The target is histidyl-tRNA synthetase from Thermocrinis.

Target sequence: MNKSQLIDKVSKEFNLDRASAKQLVECILESMVEVLMSGKRIEMRGFGVLKLKKLKGTFVKNPRNGIEFFVGERYTVRFKPSKRLLERLNEKA

Starting nanobody binder, numbered sequentially along its chain: ELQLVESGGGLVQAGGSLTVSCAASGRTVSYILQGWSRQAPGKERELVAGIDSKGTTLFADSVKGRFTISRDNAKNTLYLQMNSLKPEDTAMYYCAALVIEPGSPTSGSFEDYWGQGTQVTVSG

The predicted pose of the binder on its target:
């Protein structure tokens, strides 16, 4: 499910026009971005945790000519599922 | 802990107007979305109106053009102004907030809070 499909689902489920549903979805996602940008993790009870992970810089060598380029420090986001979510995923296995 | 208390409900004739209020008290929080939901007997709770942290509003189709939502940050109070009321608007009206709960310096939690509700009854 992509963002556009989520907006359509919210529009249908809550009887909102699509513009209002888009604004609702986007305000939630933007709030998540703001928390992560501040260096804080996001804890969502019953679902899991989103947190920043820092990737160290490394050199990458061009295999064609042997020239090295430095790829600097960068960030990614990791998700750790809650125990309750894992239980729900596995209770029908 | 954030507490939400609604007031201003009552009986009103069809075509009339009513304003309900939601007073927030307790610890300071960062609001993502504030709003109103309603539940009529035997029906599911439905979203009525919301306002985000930037002041942008949203409304359910059933109330668009008749209801307005506003926020007084100095009083920590949310308002729903309901005009041109219909018997179909009869419901228990709940104030709700989606917030970022202040946590440790390294975390924040997304939490939802709900009031106890205020009854609005539209006769006619």
């Amino acid at each position: 499910m992509n963002k556009s499909q989520l907006i359509d689902k919210v529009s249908k489920e809550f009887n909102l026009d699509r513009a209002s549903a888009k604004q609702l979805v986007e305000c939630i996602l933007e709030s998540m971005v703001e928390v992560l940008m501040s260096g804080k993790r996001i804890e969502m009870r019953g679902f899991g945790v989103l947190k920043l992970k820092k990737l160290k810089g490394t050199f990458v060598k061009n295999p064609r000519n042997g020239i090295e380029f430095f790829v600097g420090e960068r960030y990614t986001v990791r998700f750790k599922p809650s125990k309750r979510l894992l239980e729900r995923l596995n209770e029908k296995a | 802990e954030l507490q939400l208390v609604e007031s201003g409900g009552g009986l009103v004739q069809a075509g009339g107007s009513l304003t309900v209020s939601c007073a927030a008290s307790g610890r300071t929080v960062s609001y993502i979305l504030q709003g109103w939901s309603r539940q009529a007997p035997g029906k599911e709770r439905e979203l009525v109106a919301g306002i985000d942290s930037k002041g942008t509003t949203l409304f359910a189709d059933s109330v668009k053009g008749r209801f307005t939502i506003s926020r007084d940050n100095a009083k920590n109070t949310l308002y729903l102004q309901m005009n041109s009321l219909k018997p179909e608007d009869t419901a228990m009206y709940y104030c709700a907030a989606l917030v970022i709960e202040p946590g440790s310096p390294t975390s924040g939690s997304f939490e939802d809070y709900w009031g106890q509700g205020t009854q609005v009854t539209v006769s006619g």

All structures and binding changes described here are computed predictions, not laboratory measurements.

## Leucine at 32

Binder Ile32, in CDR1, rests against Cys27 and Ser31 on a target helix. Does p.Ile32Leu, which only moves a branch point, make a difference?

The variant comes out behind in the prediction, and Ile32 stays. No reliable binding pose emerges, so the cause is uncertain, though isoleucine's branch near the backbone may fit this helix better.

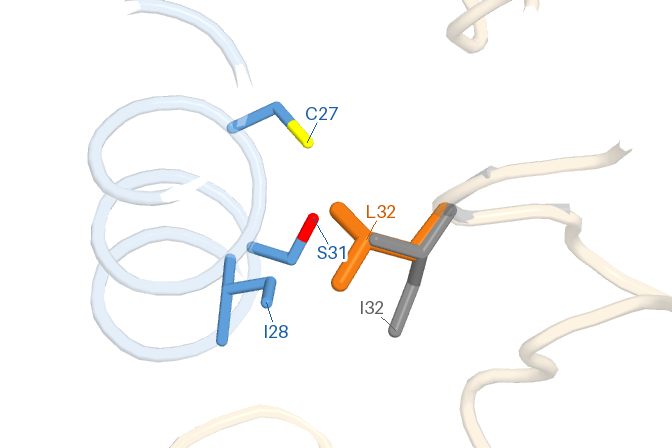
Mutation p.Ile32Leu overlaid on the parent pose, with the old side chain gray, the new one orange, and target Cys27, Ile28 and Ser31 blue. Here and below, any dashes link polar atoms that lie close in one sampled model; a bond that most other predictions lack is treated as absent in the text.

## Arginine at 56

In CDR2, binder Thr56 touches target Gln23. What happens when p.Thr56Arg puts a long, positive side chain there?

The modelled interface improves, and this variant becomes the parent sequence. Arg56 still touches target Gln23, adds a backbone hydrogen bond to it, and forms a salt bridge with target Glu30. Binder Lys54 also pairs with that glutamate, and binder Leu58 reaches target Ser20. Charge complementarity probably explains the gain.

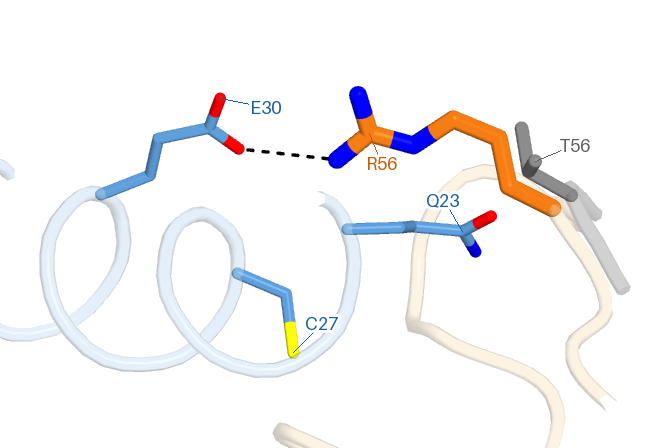
Mutation p.Thr56Arg with target Gln23, Cys27 and Glu30.

## Tryptophan at 109

Binder Ser109, in CDR3, hydrogen-bonds to the backbone of Glu43 on a target strand. How does the much bulkier p.Ser109Trp fare?

It is predicted to be damaging and is set aside. The nanobody can no longer be placed with confidence. Tryptophan lacks serine's hydroxyl and may be hard to accommodate beside the strand.

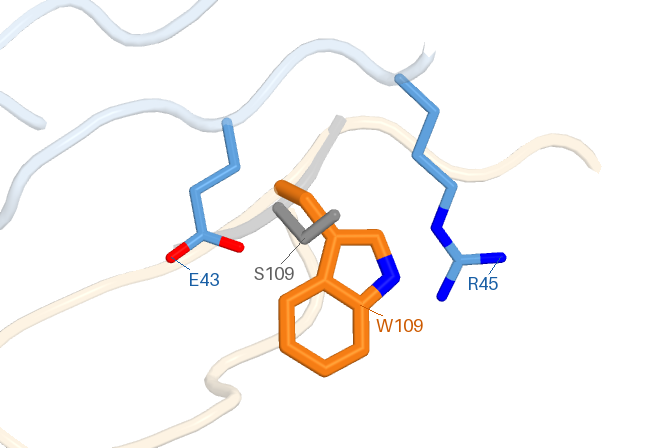
Mutation p.Ser109Trp with target Glu43 and Arg45.

## Tyrosine at 100

Binder Ile100, in CDR3, makes a hydrophobic contact with target Val35. What does p.Ile100Tyr do with an aromatic ring and a hydroxyl?

It is expected to enhance affinity greatly, and it joins the parent sequence. Tyr100 keeps target Val35, reaches Ile42 and hydrogen-bonds to the backbone of Arg41. Elsewhere, binder Lys54 pairs with target Glu34 and binder Ser107 and Ser109 gain contacts with target Glu43, while binder Ile32 leaves target Cys27. Tyrosine seems to span the gap between helix and strand, supplying both packing and a polar tip.

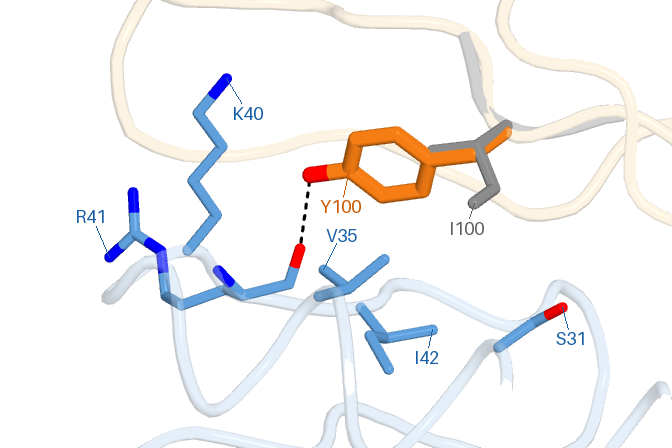
Mutation p.Ile100Tyr among target Ser31, Val35, Lys40, Arg41 and Ile42.

## Arginine at 30

Binder Ser30, in CDR1, has no lasting contact with the target. Does the extra reach and charge of p.Ser30Arg matter?

The mutation is predicted to be tolerated, with no clear gain, so Ser30 stays. Arginine only grazes target Glu34 and Val35, presumably too loosely to contribute.

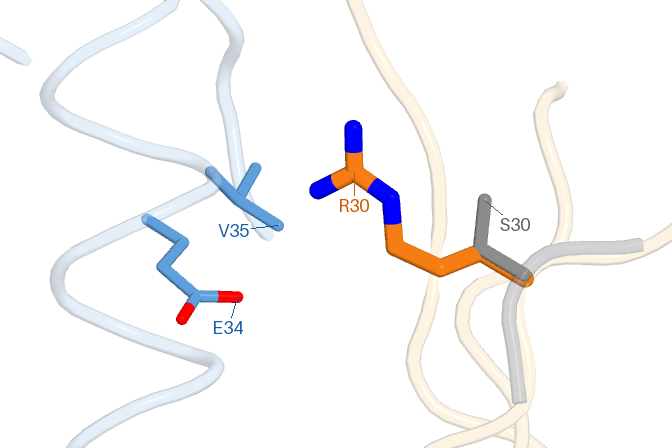
Mutation p.Ser30Arg with target Glu34 and Val35.

## Threonine at 52

Binder Asp52, in CDR2, lies against target Cys27. What follows when p.Asp52Thr removes its charge?

The modelled interface deteriorates, and Asp52 is kept. Threonine still meets target Cys27, and binder Lys64 gains packing with target Asp17. However, binder Arg56 loses its salt bridge to target Glu30, and binder Phe110 its backbone bond to target Glu43. Aspartate may help position the surrounding loop.

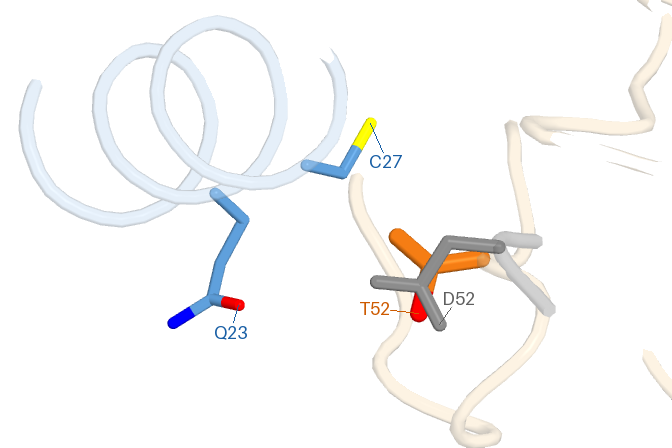
Mutation p.Asp52Thr with target Gln23 and Cys27.

## Glutamine at 109

In the current parent sequence, binder Ser109 sits against target Glu43. How does p.Ser109Gln, longer but still polar, compare?

It comes out far behind in the prediction and is dropped. Glutamine keeps the contact and binder Tyr100 reaches target Lys40, but the backbone bond between binder Phe110 and target Glu43 disappears. The added length may disturb how CDR3 pairs with the strand.

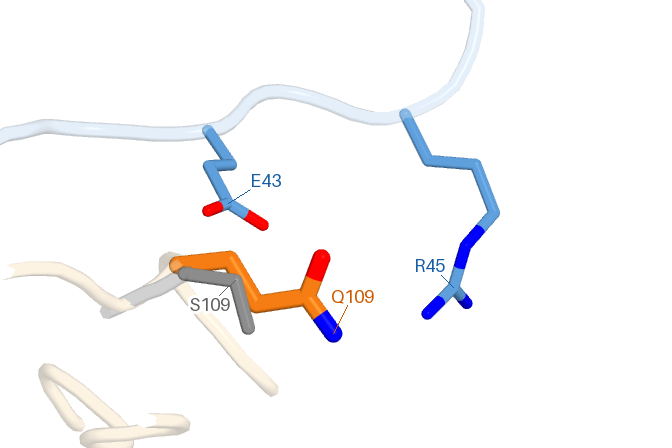
Mutation p.Ser109Gln with target Glu43 and Arg45.

## Threonine at 109

What about p.Ser109Thr, which preserves the hydroxyl beside target Glu43 and adds only a methyl group?

This variant is also inferior by the score, so serine remains. Threonine touches the same glutamate, and the contacts do not explain the loss. Taken together, the replacements suggest that this spot prefers serine's small size.

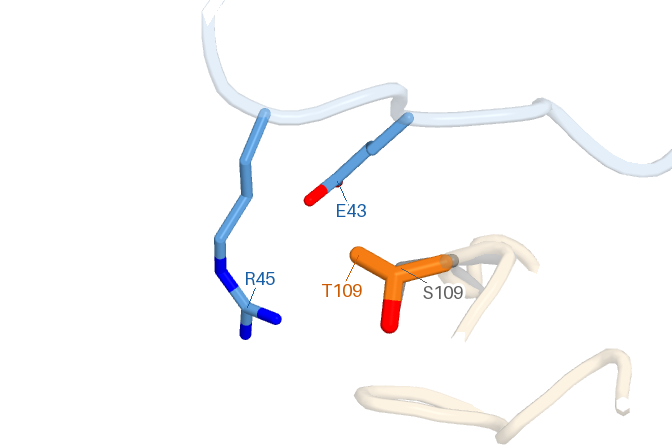
Mutation p.Ser109Thr with target Glu43 and Arg45.

## Tyrosine at 58

Binder Leu58, in CDR2, lies along the target helix at Ser20 and Leu24. How does this surface respond to the ring of p.Leu58Tyr?

The mutation is expected to reduce affinity sharply and is not kept. Tyrosine touches the same residues, but binder Arg56 loses its packing against target Gln23, and binder Asp61 its hydrogen bond to the backbone of target Asp17. The ring may push neighbouring contacts apart.

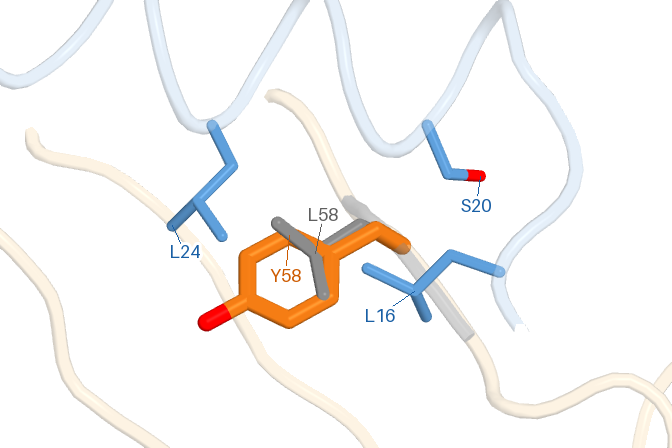
Mutation p.Leu58Tyr with target Leu16, Ser20 and Leu24.

## Leucine at 108

Binder Gly108, in CDR3, pairs backbone to backbone with target Arg41 and Glu43. What happens when p.Gly108Leu gives it a hydrophobic side chain?

The variant comes out behind in the prediction, leaving the parent sequence unchanged. Leucine keeps the pairing and touches target Val35 and Lys40, while binder Ser104 and Ser107 gain strand contacts. Against that, binder Lys54 loses target Glu34, binder Tyr100 its bond to target Arg41, and binder Ser109 its contact with target Glu43. The gains apparently do not repay the rearrangement.

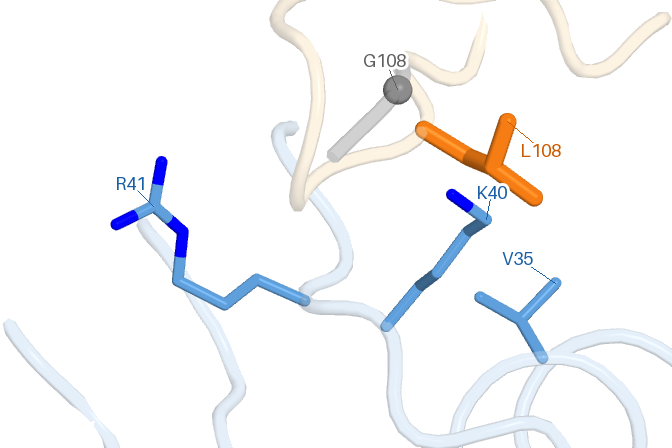
Mutation p.Gly108Leu with target Val35, Lys40 and Arg41.

## Tyrosine at 108

How does p.Gly108Tyr fare, placing an aromatic ring on the same backbone beside target Arg41 and Glu43?

It is predicted to be advantageous and is carried forward. Tyrosine makes the same direct contacts as leucine, with the same losses elsewhere. This time, though, binder Ile32 regains target Cys27, binder Tyr100 meets target Ser31, and the backbone of binder Pro105 hydrogen-bonds to target Lys40. A flat ring against target Val35 and Lys40 may seat the loop better than a branched chain does.

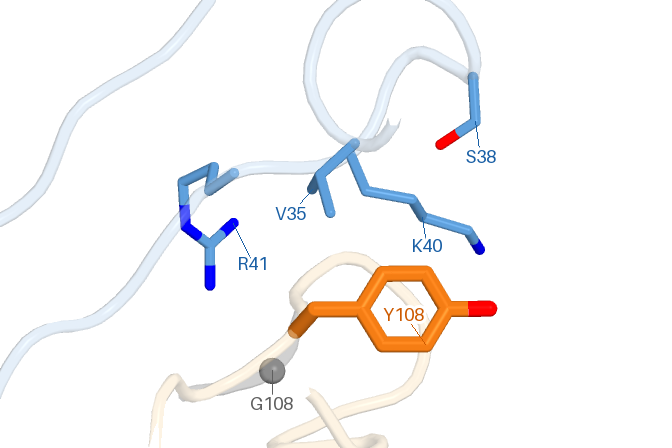
Mutation p.Gly108Tyr with target Val35, Ser38, Lys40 and Arg41.

## Tyrosine at 52

Binder Asp52 now hydrogen-bonds to target Gln23 as well as touching Cys27. What does p.Asp52Tyr do here?

The modelled interface deteriorates severely, and aspartate stays. No dependable pose is found. A large ring may crowd the helix, and the earlier threonine result suggests that aspartate's charge or hydrogen bonding also matters.

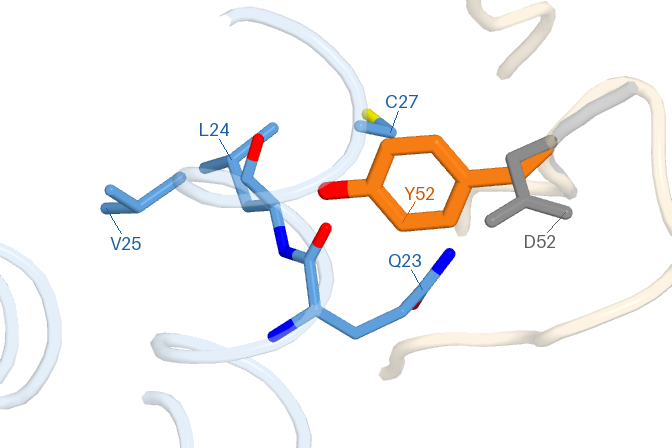
Mutation p.Asp52Tyr overlaid on the parent pose, with target Gln23, Leu24, Val25 and Cys27.

## Aspartate at 104

Binder Ser104, in CDR3, just brushes target Arg41. What is the effect of a negative charge from p.Ser104Asp?

The variant is far inferior by the score and is discarded. Asp104 does form a salt bridge with target Arg41, as does binder Glu111 with target Arg45, but the new aspartate also lies near target Glu43. Repulsion between these acids may outweigh the attraction.

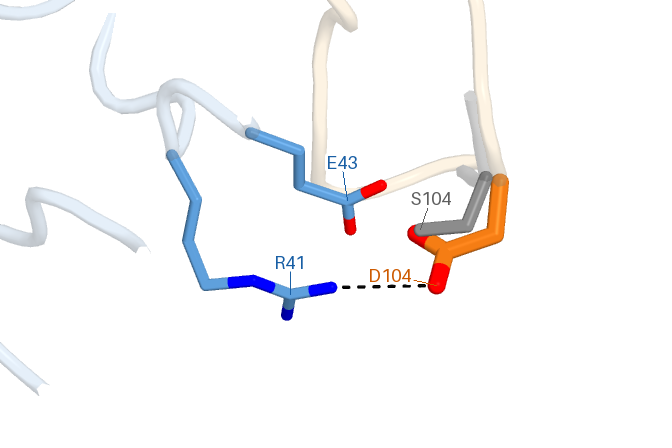
Mutation p.Ser104Asp with target Arg41 and Glu43.

## Phenylalanine at 100

Binder Tyr100 now contacts target Ser31 and Val35 and hydrogen-bonds to Glu34. What changes when p.Tyr100Phe removes only its hydroxyl?

The mutation is expected to reduce affinity, so tyrosine is retained. Phenylalanine nestles among target Ser31, Met32, Val35 and Ile42 but cannot make the hydrogen bond, and binder Phe110 loses target Ser31. The hydroxyl therefore appears to contribute something that extra hydrophobic packing does not replace.

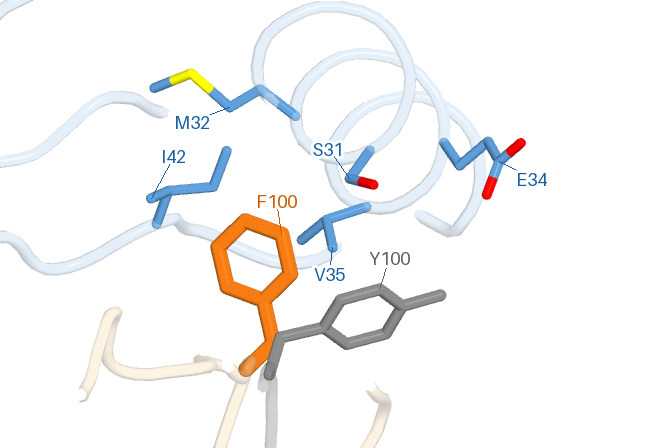
Mutation p.Tyr100Phe among target Ser31, Met32, Glu34, Val35 and Ile42.

## Histidine at 110

Binder Phe110, in CDR3, sits among target Ser31, Met32, Ile42 and Met44, with its backbone bonded to that of target Glu43. How does the smaller, more polar ring of p.Phe110His perform?

It is predicted to be highly damaging, and Phe110 stays. The binding pose becomes uncertain, plausibly because histidine is a poor match for this largely hydrophobic patch.

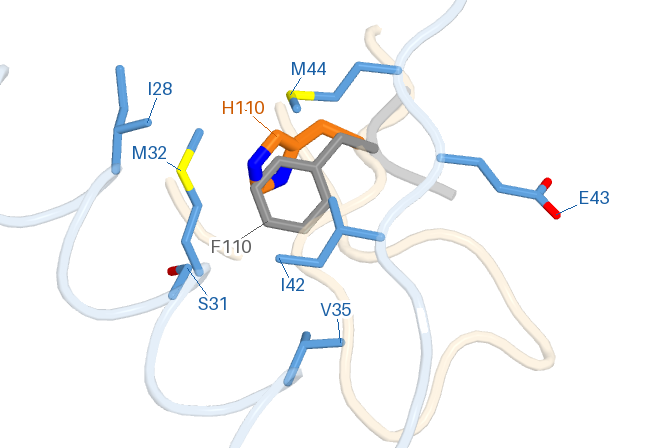
Mutation p.Phe110His overlaid on the parent pose, with target residues including Ser31, Met32, Ile42 and Met44.

## Tyrosine at 59

Binder Phe59, in CDR2, has only glancing contact with target Leu16 and Ser20. Does adding a hydroxyl through p.Phe59Tyr alter anything?

The variant comes out about level in the prediction and is not adopted. Binder Glu111 gains a salt bridge to target Arg45, but the tyrosine remains just as peripheral, which probably explains the tolerance.

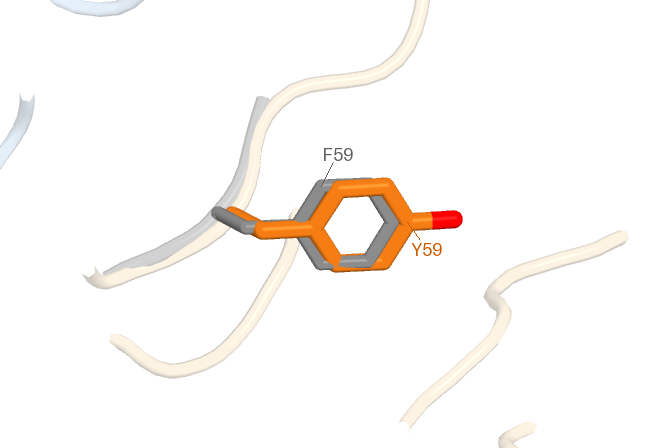
Mutation p.Phe59Tyr, with no target residue close enough to draw.

## Lysine at 98

Binder Leu98, in CDR3, leans on target Ile28. What comes of the longer, charged side chain of p.Leu98Lys?

The modelled interface deteriorates markedly, and leucine is kept. The complex has no trustworthy pose. Burying a charge against hydrophobic Ile28 is the likely cost.

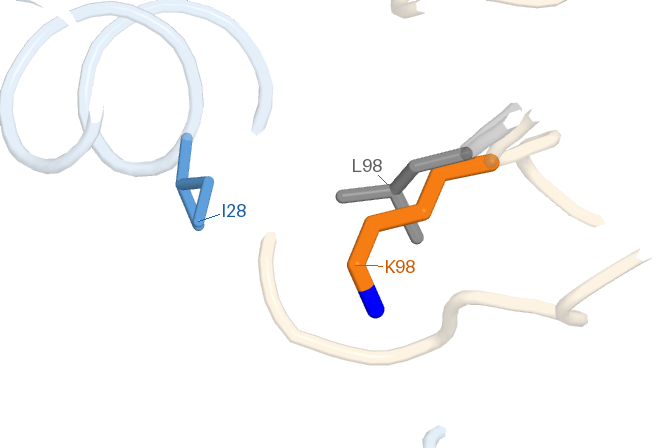
Mutation p.Leu98Lys overlaid on the parent pose, with target Ile28.

## Lysine at 103

Binder Gly103, in CDR3, scarcely reaches target Glu43. How does p.Gly103Lys fare near this acid?

It is inferior by the score, and glycine stays. Lysine lies against the glutamate without forming a salt bridge. That contact does not explain the loss, though the loop may need glycine's flexibility.

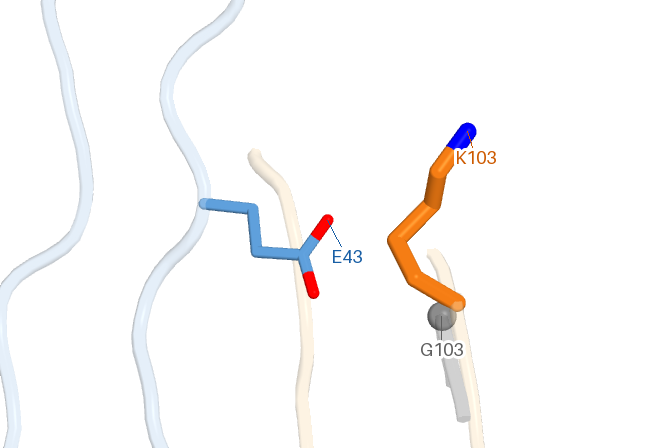
Mutation p.Gly103Lys with target Glu43.

## What the target wants

The best design overall is p.Thr56Arg/p.Ile100Tyr/p.Gly108Tyr. It comes out far ahead of the start in the prediction, with an interface modelled at moderate confidence.

Its sequence: ELQLVESGGGLVQAGGSLTVSCAASGRTVSYILQGWSRQAPGKERELVAGIDSKGRTLFADSVKGRFTISRDNAKNTLYLQMNSLKPEDTAMYYCAALVYEPGSPTSYSFEDYWGQGTQVTVSG

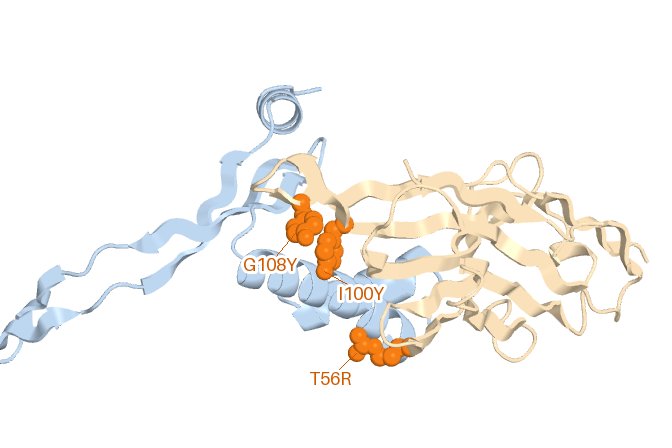
The final complex, with the target pale blue, the binder pale orange, and side chains that differ from the start as orange spheres.

Along the target helix, the predictions favor aliphatic side chains at binder Ile32, Leu58 and Leu98, a short acid at binder position 52 beside target Gln23, and positive charge from binder Lys54 and Arg56 facing target Glu30. Binder framework residues Asp61 and Lys64 hold the adjoining target loop at Asn15 and Asp17, although no variant tests them.

Between helix and strand, they favor aromatic rings in the binder: nonpolar Phe110, Tyr100 with its hydroxyl, and Tyr108 against target Val35 and Lys40. The binder backbone at 106, 108 and 110 pairs with the target strand at Arg41 and Glu43, and does best with a small serine at 109.

The predictions argue against bulky rings at binder positions 52 and 58, polar or charged replacements at 98 and 110, and lysine in place of Gly103. They also disfavor an acid at 104, where reaching target Arg41 means approaching target Glu43.